Minibinder design against a Bacillaceae DUF1798 family protein

Target sequence: MSKTEALALTEQMLKLLDEINDLYEEVRATKKECDFTNEVEPFAKKADELTDSWQQRIEAVIQNEQGHFTGERHVGQVVENIRQLSVQAFYWSTSYSRFKGYLQSTQFLLKTMERQLKESE

Starting binder, 80 residues: MLEILKKLYKFVLKSNDPELFKSFFQFLFDYFYKIIGGKNSVVTRLFYNFLQSLPDDPEDLKEQLDIFFKQIEQILEKLN

Backbone model:
């Protein structure tokens, strides 16, 4: 299984997190009211597609690494965090500290996995 | 069901009762979770966010309820 594909998807996940953060900061600053049908739901579903693809590829890489991949036990946590964050970002009433905490921990996990994927290329 | 929910919503708003606001949010969650059939749906994630973000202040609760119910109306229109 190609680590190049897993690395590319991991970088796309990091870009998704940057997009999610930018969205939340704008929504929070402006108190913008977002439309569920035309904004929230389509964005969350697009994020789910990327996240599902990433999970499939990273798990295949982990299986081939025979326990040498740092962060393997956190894959599910990354998926769950992004699923929550991709909706939370649209609502200015979402707790700032809670949002930023999950965002930053998810970024850390993805960057750790990115570094490991780059090392083994 | 939408007409009944609209009447309950107006009653809850006029009450200005934080516990009634929270109970109404929980009622909607239980109802829609049963219908939508999944913890991973975008609708379920919407409910989780609002339930986890409920403020103690009655005026803040009222503001959140207004935002939330606008989303509920859109969801109900899709189900019809």
């Amino acid at each position: 299984m190609s680590k190049t594909e897993a690395l590319a998807l991991t970088e796309q996940m990091l870009k998704l997190l940057d997009e999610i953060n930018d969205l939340y900061e704008e929504v929070r600053a402006t108190k913008k009211e977002c439309d569920f049908t035309n904004e929230v739901e389509p964005f969350a579903k697009k994020a789910d597609e990327l996240t599902d693809s990433w999970q499939q590829r990273i798990e295949a890489v982990i299986q081939n690494e025979q326990g040498h991949f740092t962060g393997e036990r956190h894959v599910g946590q990354v998926v769950e965090n992004i699923r929550q964050l991709s909706v939370q970002a649209f609502y200015w009433s979402t707790s700032y500290s809670r949002f930023k905490g999950y965002l930053q921990s998810t970024q850390f996990l993805l960057k750790t996995m990115e570094r490991q994927l780059k090392e083994s290329e | 069901m939408l007409e009944i929910l609209k009447k309950l919503y107006k009653f809850v708003l006029k009450s200005n009762d934080p516990e009634l606001f929270k109970s109404f949010f929980q009622f909607l969650f239980d109802y829609f979770y049963k219908i939508i059939g999944g913890k991973n749906s975008v609708v379920t994630r919407l409910f989780y966010n609002f339930l986890q973000s409920l403020p103690d202040d009655p005026e803040d609760l009222k503001e959140q309820l207004d935002i939330f119910f606008k989303q509920i109306e859109q969801i109900l229109e899709k189900l019809n």

The site on the target combines a helical surface, including Glu41, Ala44, Asp48, Arg83 and Val87, with two loops. One loop carries Glu33 and Phe36, and the other runs from Tyr91 to Ser95. The binder meets the site with its third and fourth helices. All structures and binding outcomes here are computed, not measured. Each variant is built on and compared with the template, the best design up to that point.

1. V43A+N49F scores level with the template and is not kept. In helix 3, Ala43 only grazes target Phe36, against which valine packed. Phe49 still lies against target Gln88 but replaces asparagine's hydrogen bond to target Thr94 with packing. The two effects could be small or could cancel.

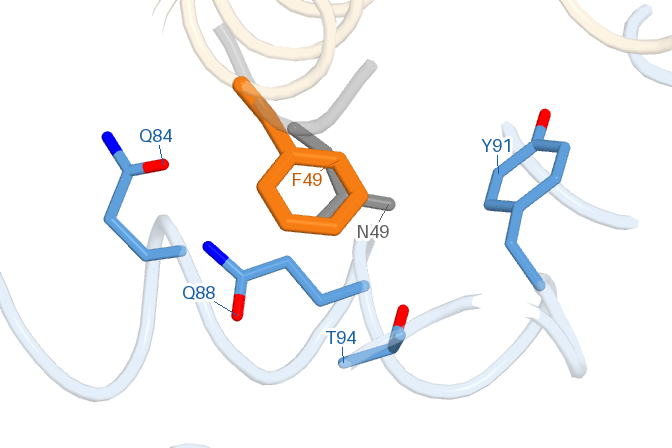
N49F beside target Gln88, Tyr91 and Thr94, with the old side chain in gray, the new one in orange and target residues in blue. The close-ups each come from a single predicted structure, whose polar contacts are dashed; the text follows the consensus of the predictions, so the two can differ.

2. S53N leaves the score about where it was, and the template stays. Binder Ser53 hardly reaches target Ser93 and Thr94. The longer asparagine packs against Thr94 and hydrogen bonds to the backbone of target Ser95, with no evident benefit.

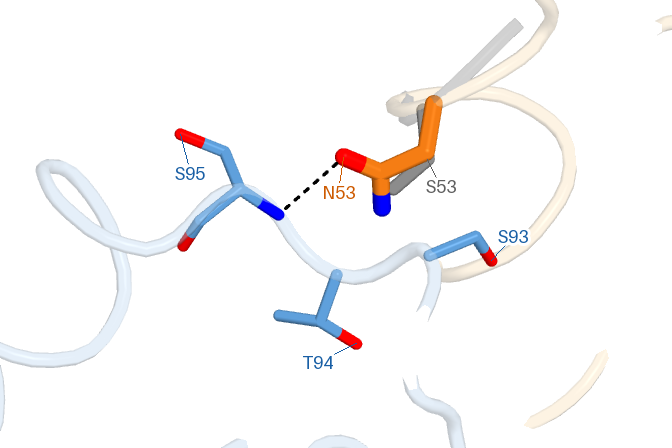
S53N with target Ser93, Thr94 and Ser95.

3. R45D scores far below the template. Binder Arg45, in helix 3, forms a salt bridge with target Asp48, hydrogen bonds to the backbone of target Arg83 and packs against Arg83 and Val87. The variant has no reliable pose. Aspartate probably fails to span the distance and would bring a negative charge toward Asp48.

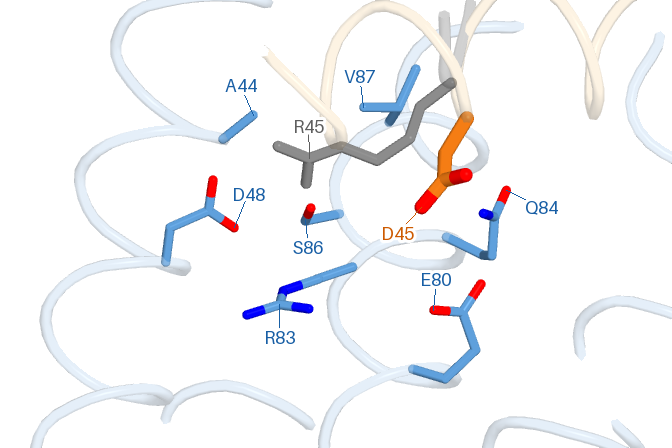
R45D laid onto the template's pose, near target Asp48, Arg83 and Val87.

4. R45H+N49Q also falls far below the template. It removes the binder's arginine and lengthens the amide that bonded to target Thr94. The pose is too uncertain to assign new contacts. Histidine, shorter than arginine and mostly neutral, is the likely cause, though it is not tested alone.

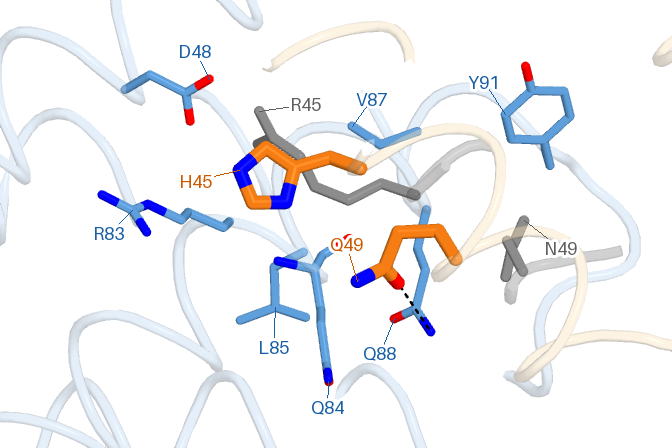
R45H+N49Q with target Asp48, Arg83, Val87 and Gln88.

5. R45H+E63S scores below the template, again without a dependable pose. Besides losing Arg45, the binder has a small serine in helix 4 where glutamate packed against target Trp92. Their effects cannot be separated, but all three variants lacking the arginine dock uncertainly.

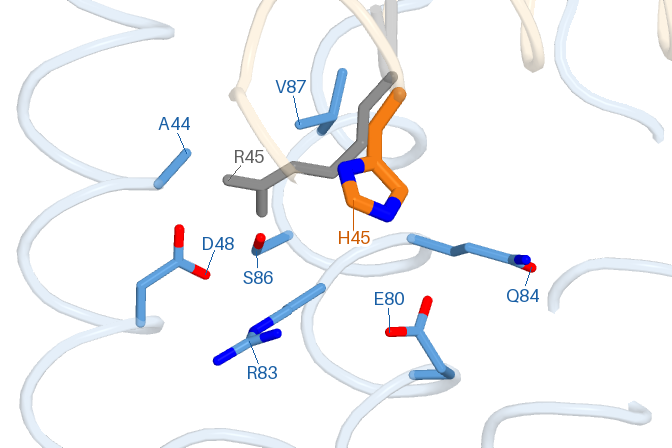
R45H near target Asp48, Arg83 and Val87.

6. L46M scores above the template and replaces it. Methionine packs against target Phe36 and Tyr91 from helix 3, just as leucine did, while binder Gln74 loses a hydrogen bond to target Asp35. The contacts do not explain the gain, although a flexible, unbranched chain may fit better between the rings.

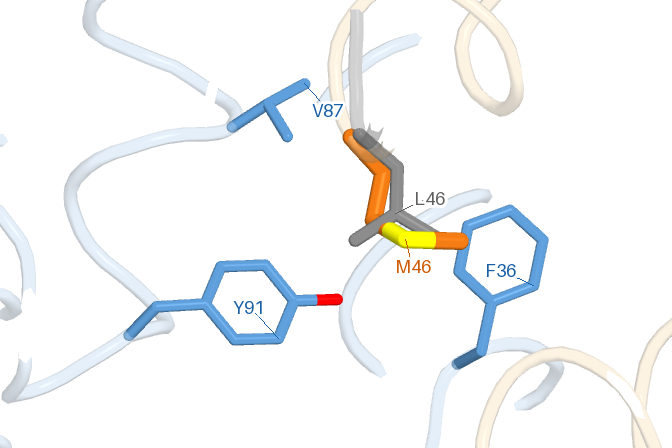
L46M among target Phe36, Val87 and Tyr91.

7. With E63Q the design scores above the template, so this substitution is carried forward too. Glutamine keeps glutamate's packing against target Trp92. Binder Ser53, Asp60 and Ile67 gain packing against target Ser93, Trp92 and Glu33, respectively. Removing a negative charge near Glu33 may let helix 4 settle more comfortably.

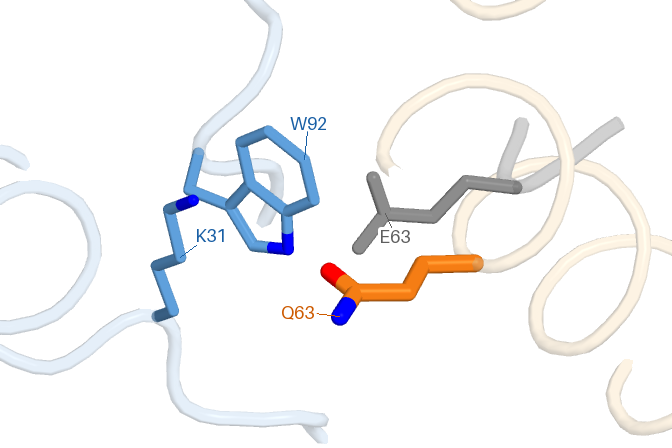
E63Q with target Lys31 and Trp92.

8. Q71S scores below the template. Binder Gln71 links both target loops from helix 4, hydrogen bonding to Tyr91 and the Cys34 backbone and packing against Phe36 and Tyr91. Serine keeps only the Phe36 contact, presumably for lack of reach. A new hydrogen bond from binder Gln74 to target Thr37 does not appear to compensate.

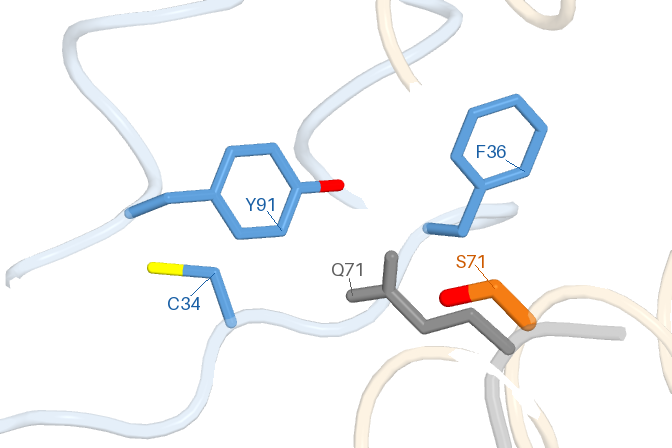
Q71S with target Cys34, Phe36 and Tyr91.

9. I67N comes in below the template. Both isoleucine and asparagine pack against target Glu33, so the contacts offer little explanation. Asparagine is less suited to a helix, and it removes nonpolar surface near target Tyr91 and Trp92, either of which could matter.

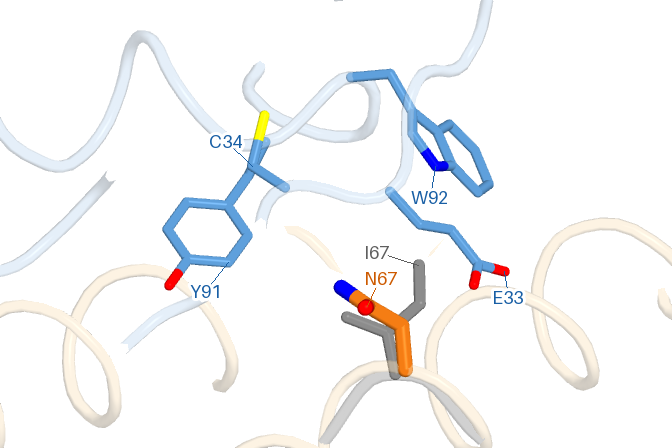
I67N near target Glu33, Tyr91 and Trp92.

10. L28T+V42I scores much the same as the template and is set aside. Binder position 28, in helix 2, has no steady contact with the target before or after. In helix 3, Ile42 retains valine's packing against target Phe36, Glu41 and Ala44 and also reaches target Lys45, while binder Met46 loses contact with target Tyr91.

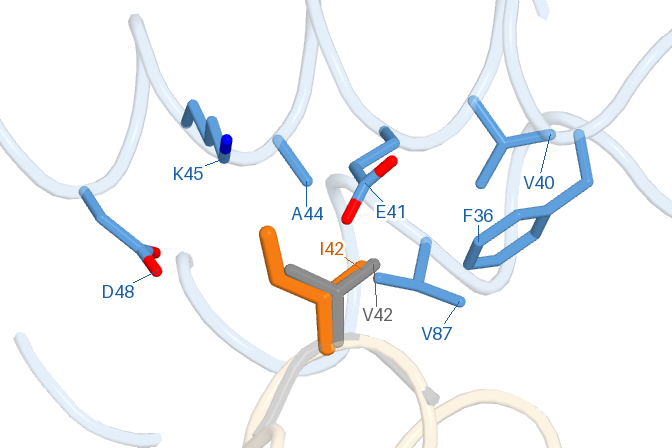
V42I with target Phe36, Glu41, Ala44 and Lys45.

11. S53N+Q71S scores below the template. Binder Ser53 now packs against target Ser93 and hydrogen bonds to target Arg98. Asparagine keeps both contacts and adds target Thr94 and the Ser95 backbone. Binder Ser71 again gives up target Cys34 and Tyr91, and binder Asn40 loses its hydrogen bond to target Glu41. Since Q71S alone lowers this template's score, it probably accounts for the drop.

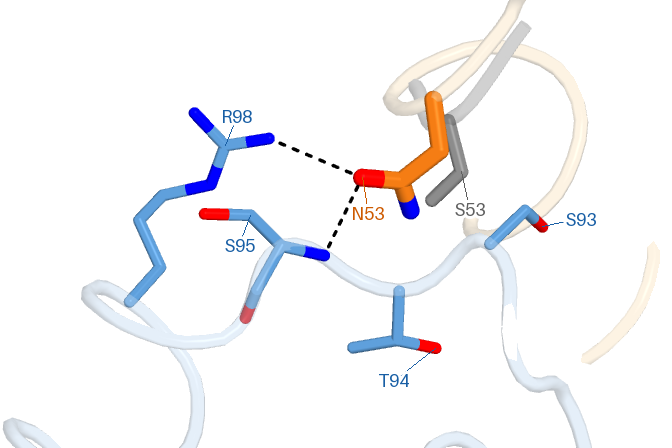
S53N with target Ser93, Thr94, Ser95 and Arg98.

12. V43M puts the design far below the template. Binder Val43 packs against target Phe36, whereas methionine barely meets the ring. Alanine loosens the same contact in variant 1 without an overall penalty, so the trouble may lie in accommodating the longer side chain.

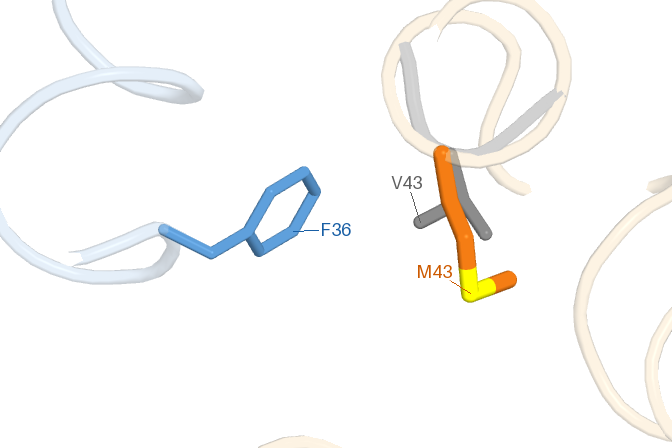
V43M beside target Phe36.

13. K78Y scores below the template. Binder Lys78, near the end of helix 4, forms a salt bridge with target Glu41, though it also sits close to the like charge of target Lys45. Tyrosine gives up both and only brushes target Thr37. The salt bridge seems to outweigh the repulsion.

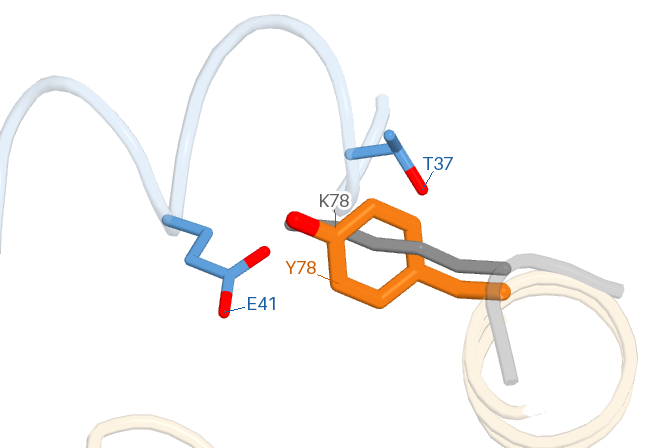
K78Y with target Thr37 and Glu41.

14. Q71N lands below the template. The shorter amide still packs against target Phe36 and hydrogen bonds to target Tyr91, but loses its Tyr91 packing and the bond to the Cys34 backbone. Elsewhere, binder Ile67 gains packing against Tyr91 and binder Gln74 a bond to target Thr37, while binder Asn40 loses its bond to target Glu41. On this template, glutamine's length appears to matter as well as its amide.

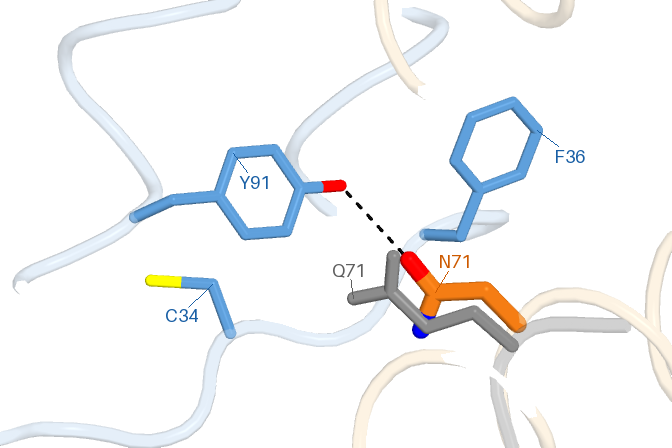
Q71N with target Cys34, Phe36 and Tyr91.

15. S53N+Q64M scores above the template and becomes the new one. Binder Asn53 again adds packing against target Thr94 and a bond to the Ser95 backbone, keeping target Ser93 and Arg98. In helix 4, Met64 loses glutamine's hydrogen bond to Ser93 but still packs against Ser93 and Trp92 and extends to target Tyr91. A nonpolar chain plausibly suits these rings. S53N alone is neutral on the starting design, but Q64M is never tested alone, so the credit stays with the pair.

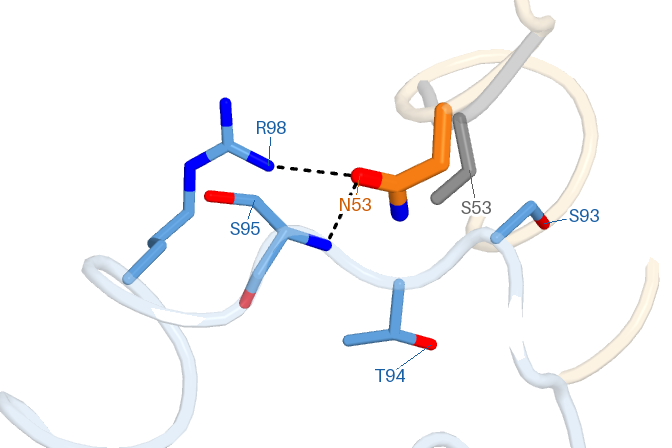
S53N beside target Ser93, Thr94, Ser95 and Arg98.

16. Q71S, on this template, scores about the same and is not adopted. As before, serine keeps target Phe36 and loses Cys34 and Tyr91. This time binder Gln63 gains a hydrogen bond to target Glu33, and binder Ile67 and Gln74 gain packing against target Tyr91 and Thr37, respectively. These contacts, or the hold of binder Met64 on Tyr91, may cushion the loss.

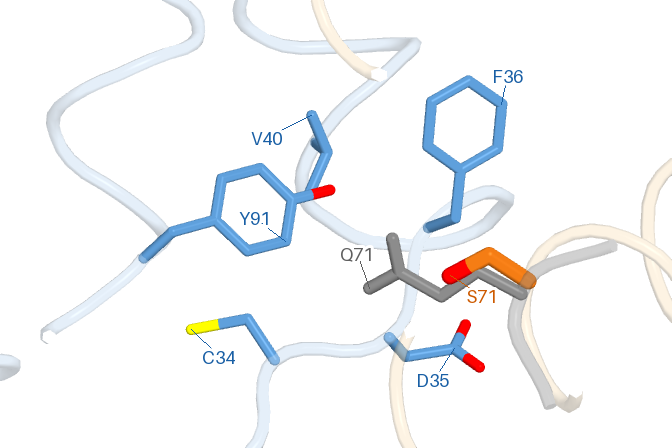
Q71S near target Cys34, Asp35, Phe36 and Tyr91.

17. F50H makes no clear difference to the score, and phenylalanine stays. Both rings pack against target Tyr91 from helix 3, which suggests that this contact tolerates a smaller, more polar ring.

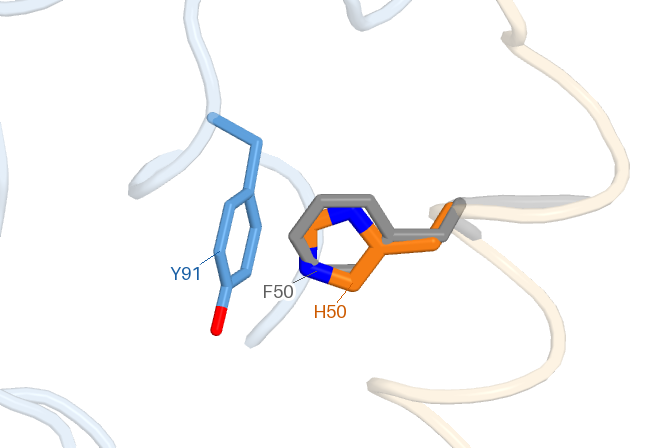
F50H beside target Tyr91.

18. V42I alone scores on a par with the template and is not kept. Binder Val42 packs against target Phe36 and Ala44, and isoleucine adds target Glu41 and Lys45. There seems to be room for the extra carbon, but little reward for it.

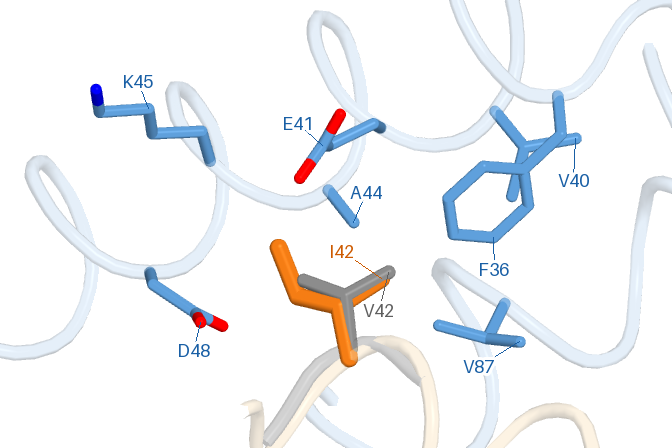
V42I near target Phe36, Glu41, Ala44 and Lys45.

The best design is variant 15, which carries L46M+S53N+E63Q+Q64M. It scores far above the starting binder, and its interface is predicted with confidence.

Final binder sequence: MLEILKKLYKFVLKSNDPELFKSFFQFLFDYFYKIIGGKNSVVTRMFYNFLQNLPDDPEDLKQMLDIFFKQIEQILEKLN

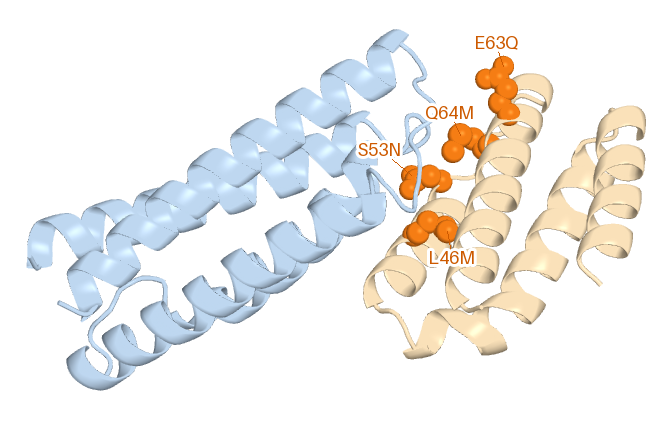
The final complex, with the target in pale blue, the binder in pale orange and the side chains that differ from the start as orange spheres.

The predictions favor a binder that covers the target's aromatic residues and anchors that patch with polar contacts. Binder positions 42, 43, 46 and 75 pack against target Phe36. Valine or isoleucine serves at 42, compact valine suits 43, and methionine is preferred to leucine at 46. Against target Tyr91 and Trp92, the favored binder residues are a ring at 50, neutral glutamine at 63 and methionine at 64, the last together with Asn53 along the target's Ser93 to Ser95 stretch. Position 67 does better with isoleucine than with asparagine.

Among the polar anchors, the predictions most strongly favor the long, positive Arg45 of the binder facing target Asp48 and the Arg83 backbone. They also favor binder Lys78 opposite target Glu41, and binder Gln71 bridging the two loops, although serine is tolerated at 71 in the final design. The changes to avoid are a shorter acidic or neutral residue at 45, a long side chain such as methionine at 43, and loss of the positive charge at 78. Extra contacts alone, as with Ile42, do not necessarily improve predicted binding.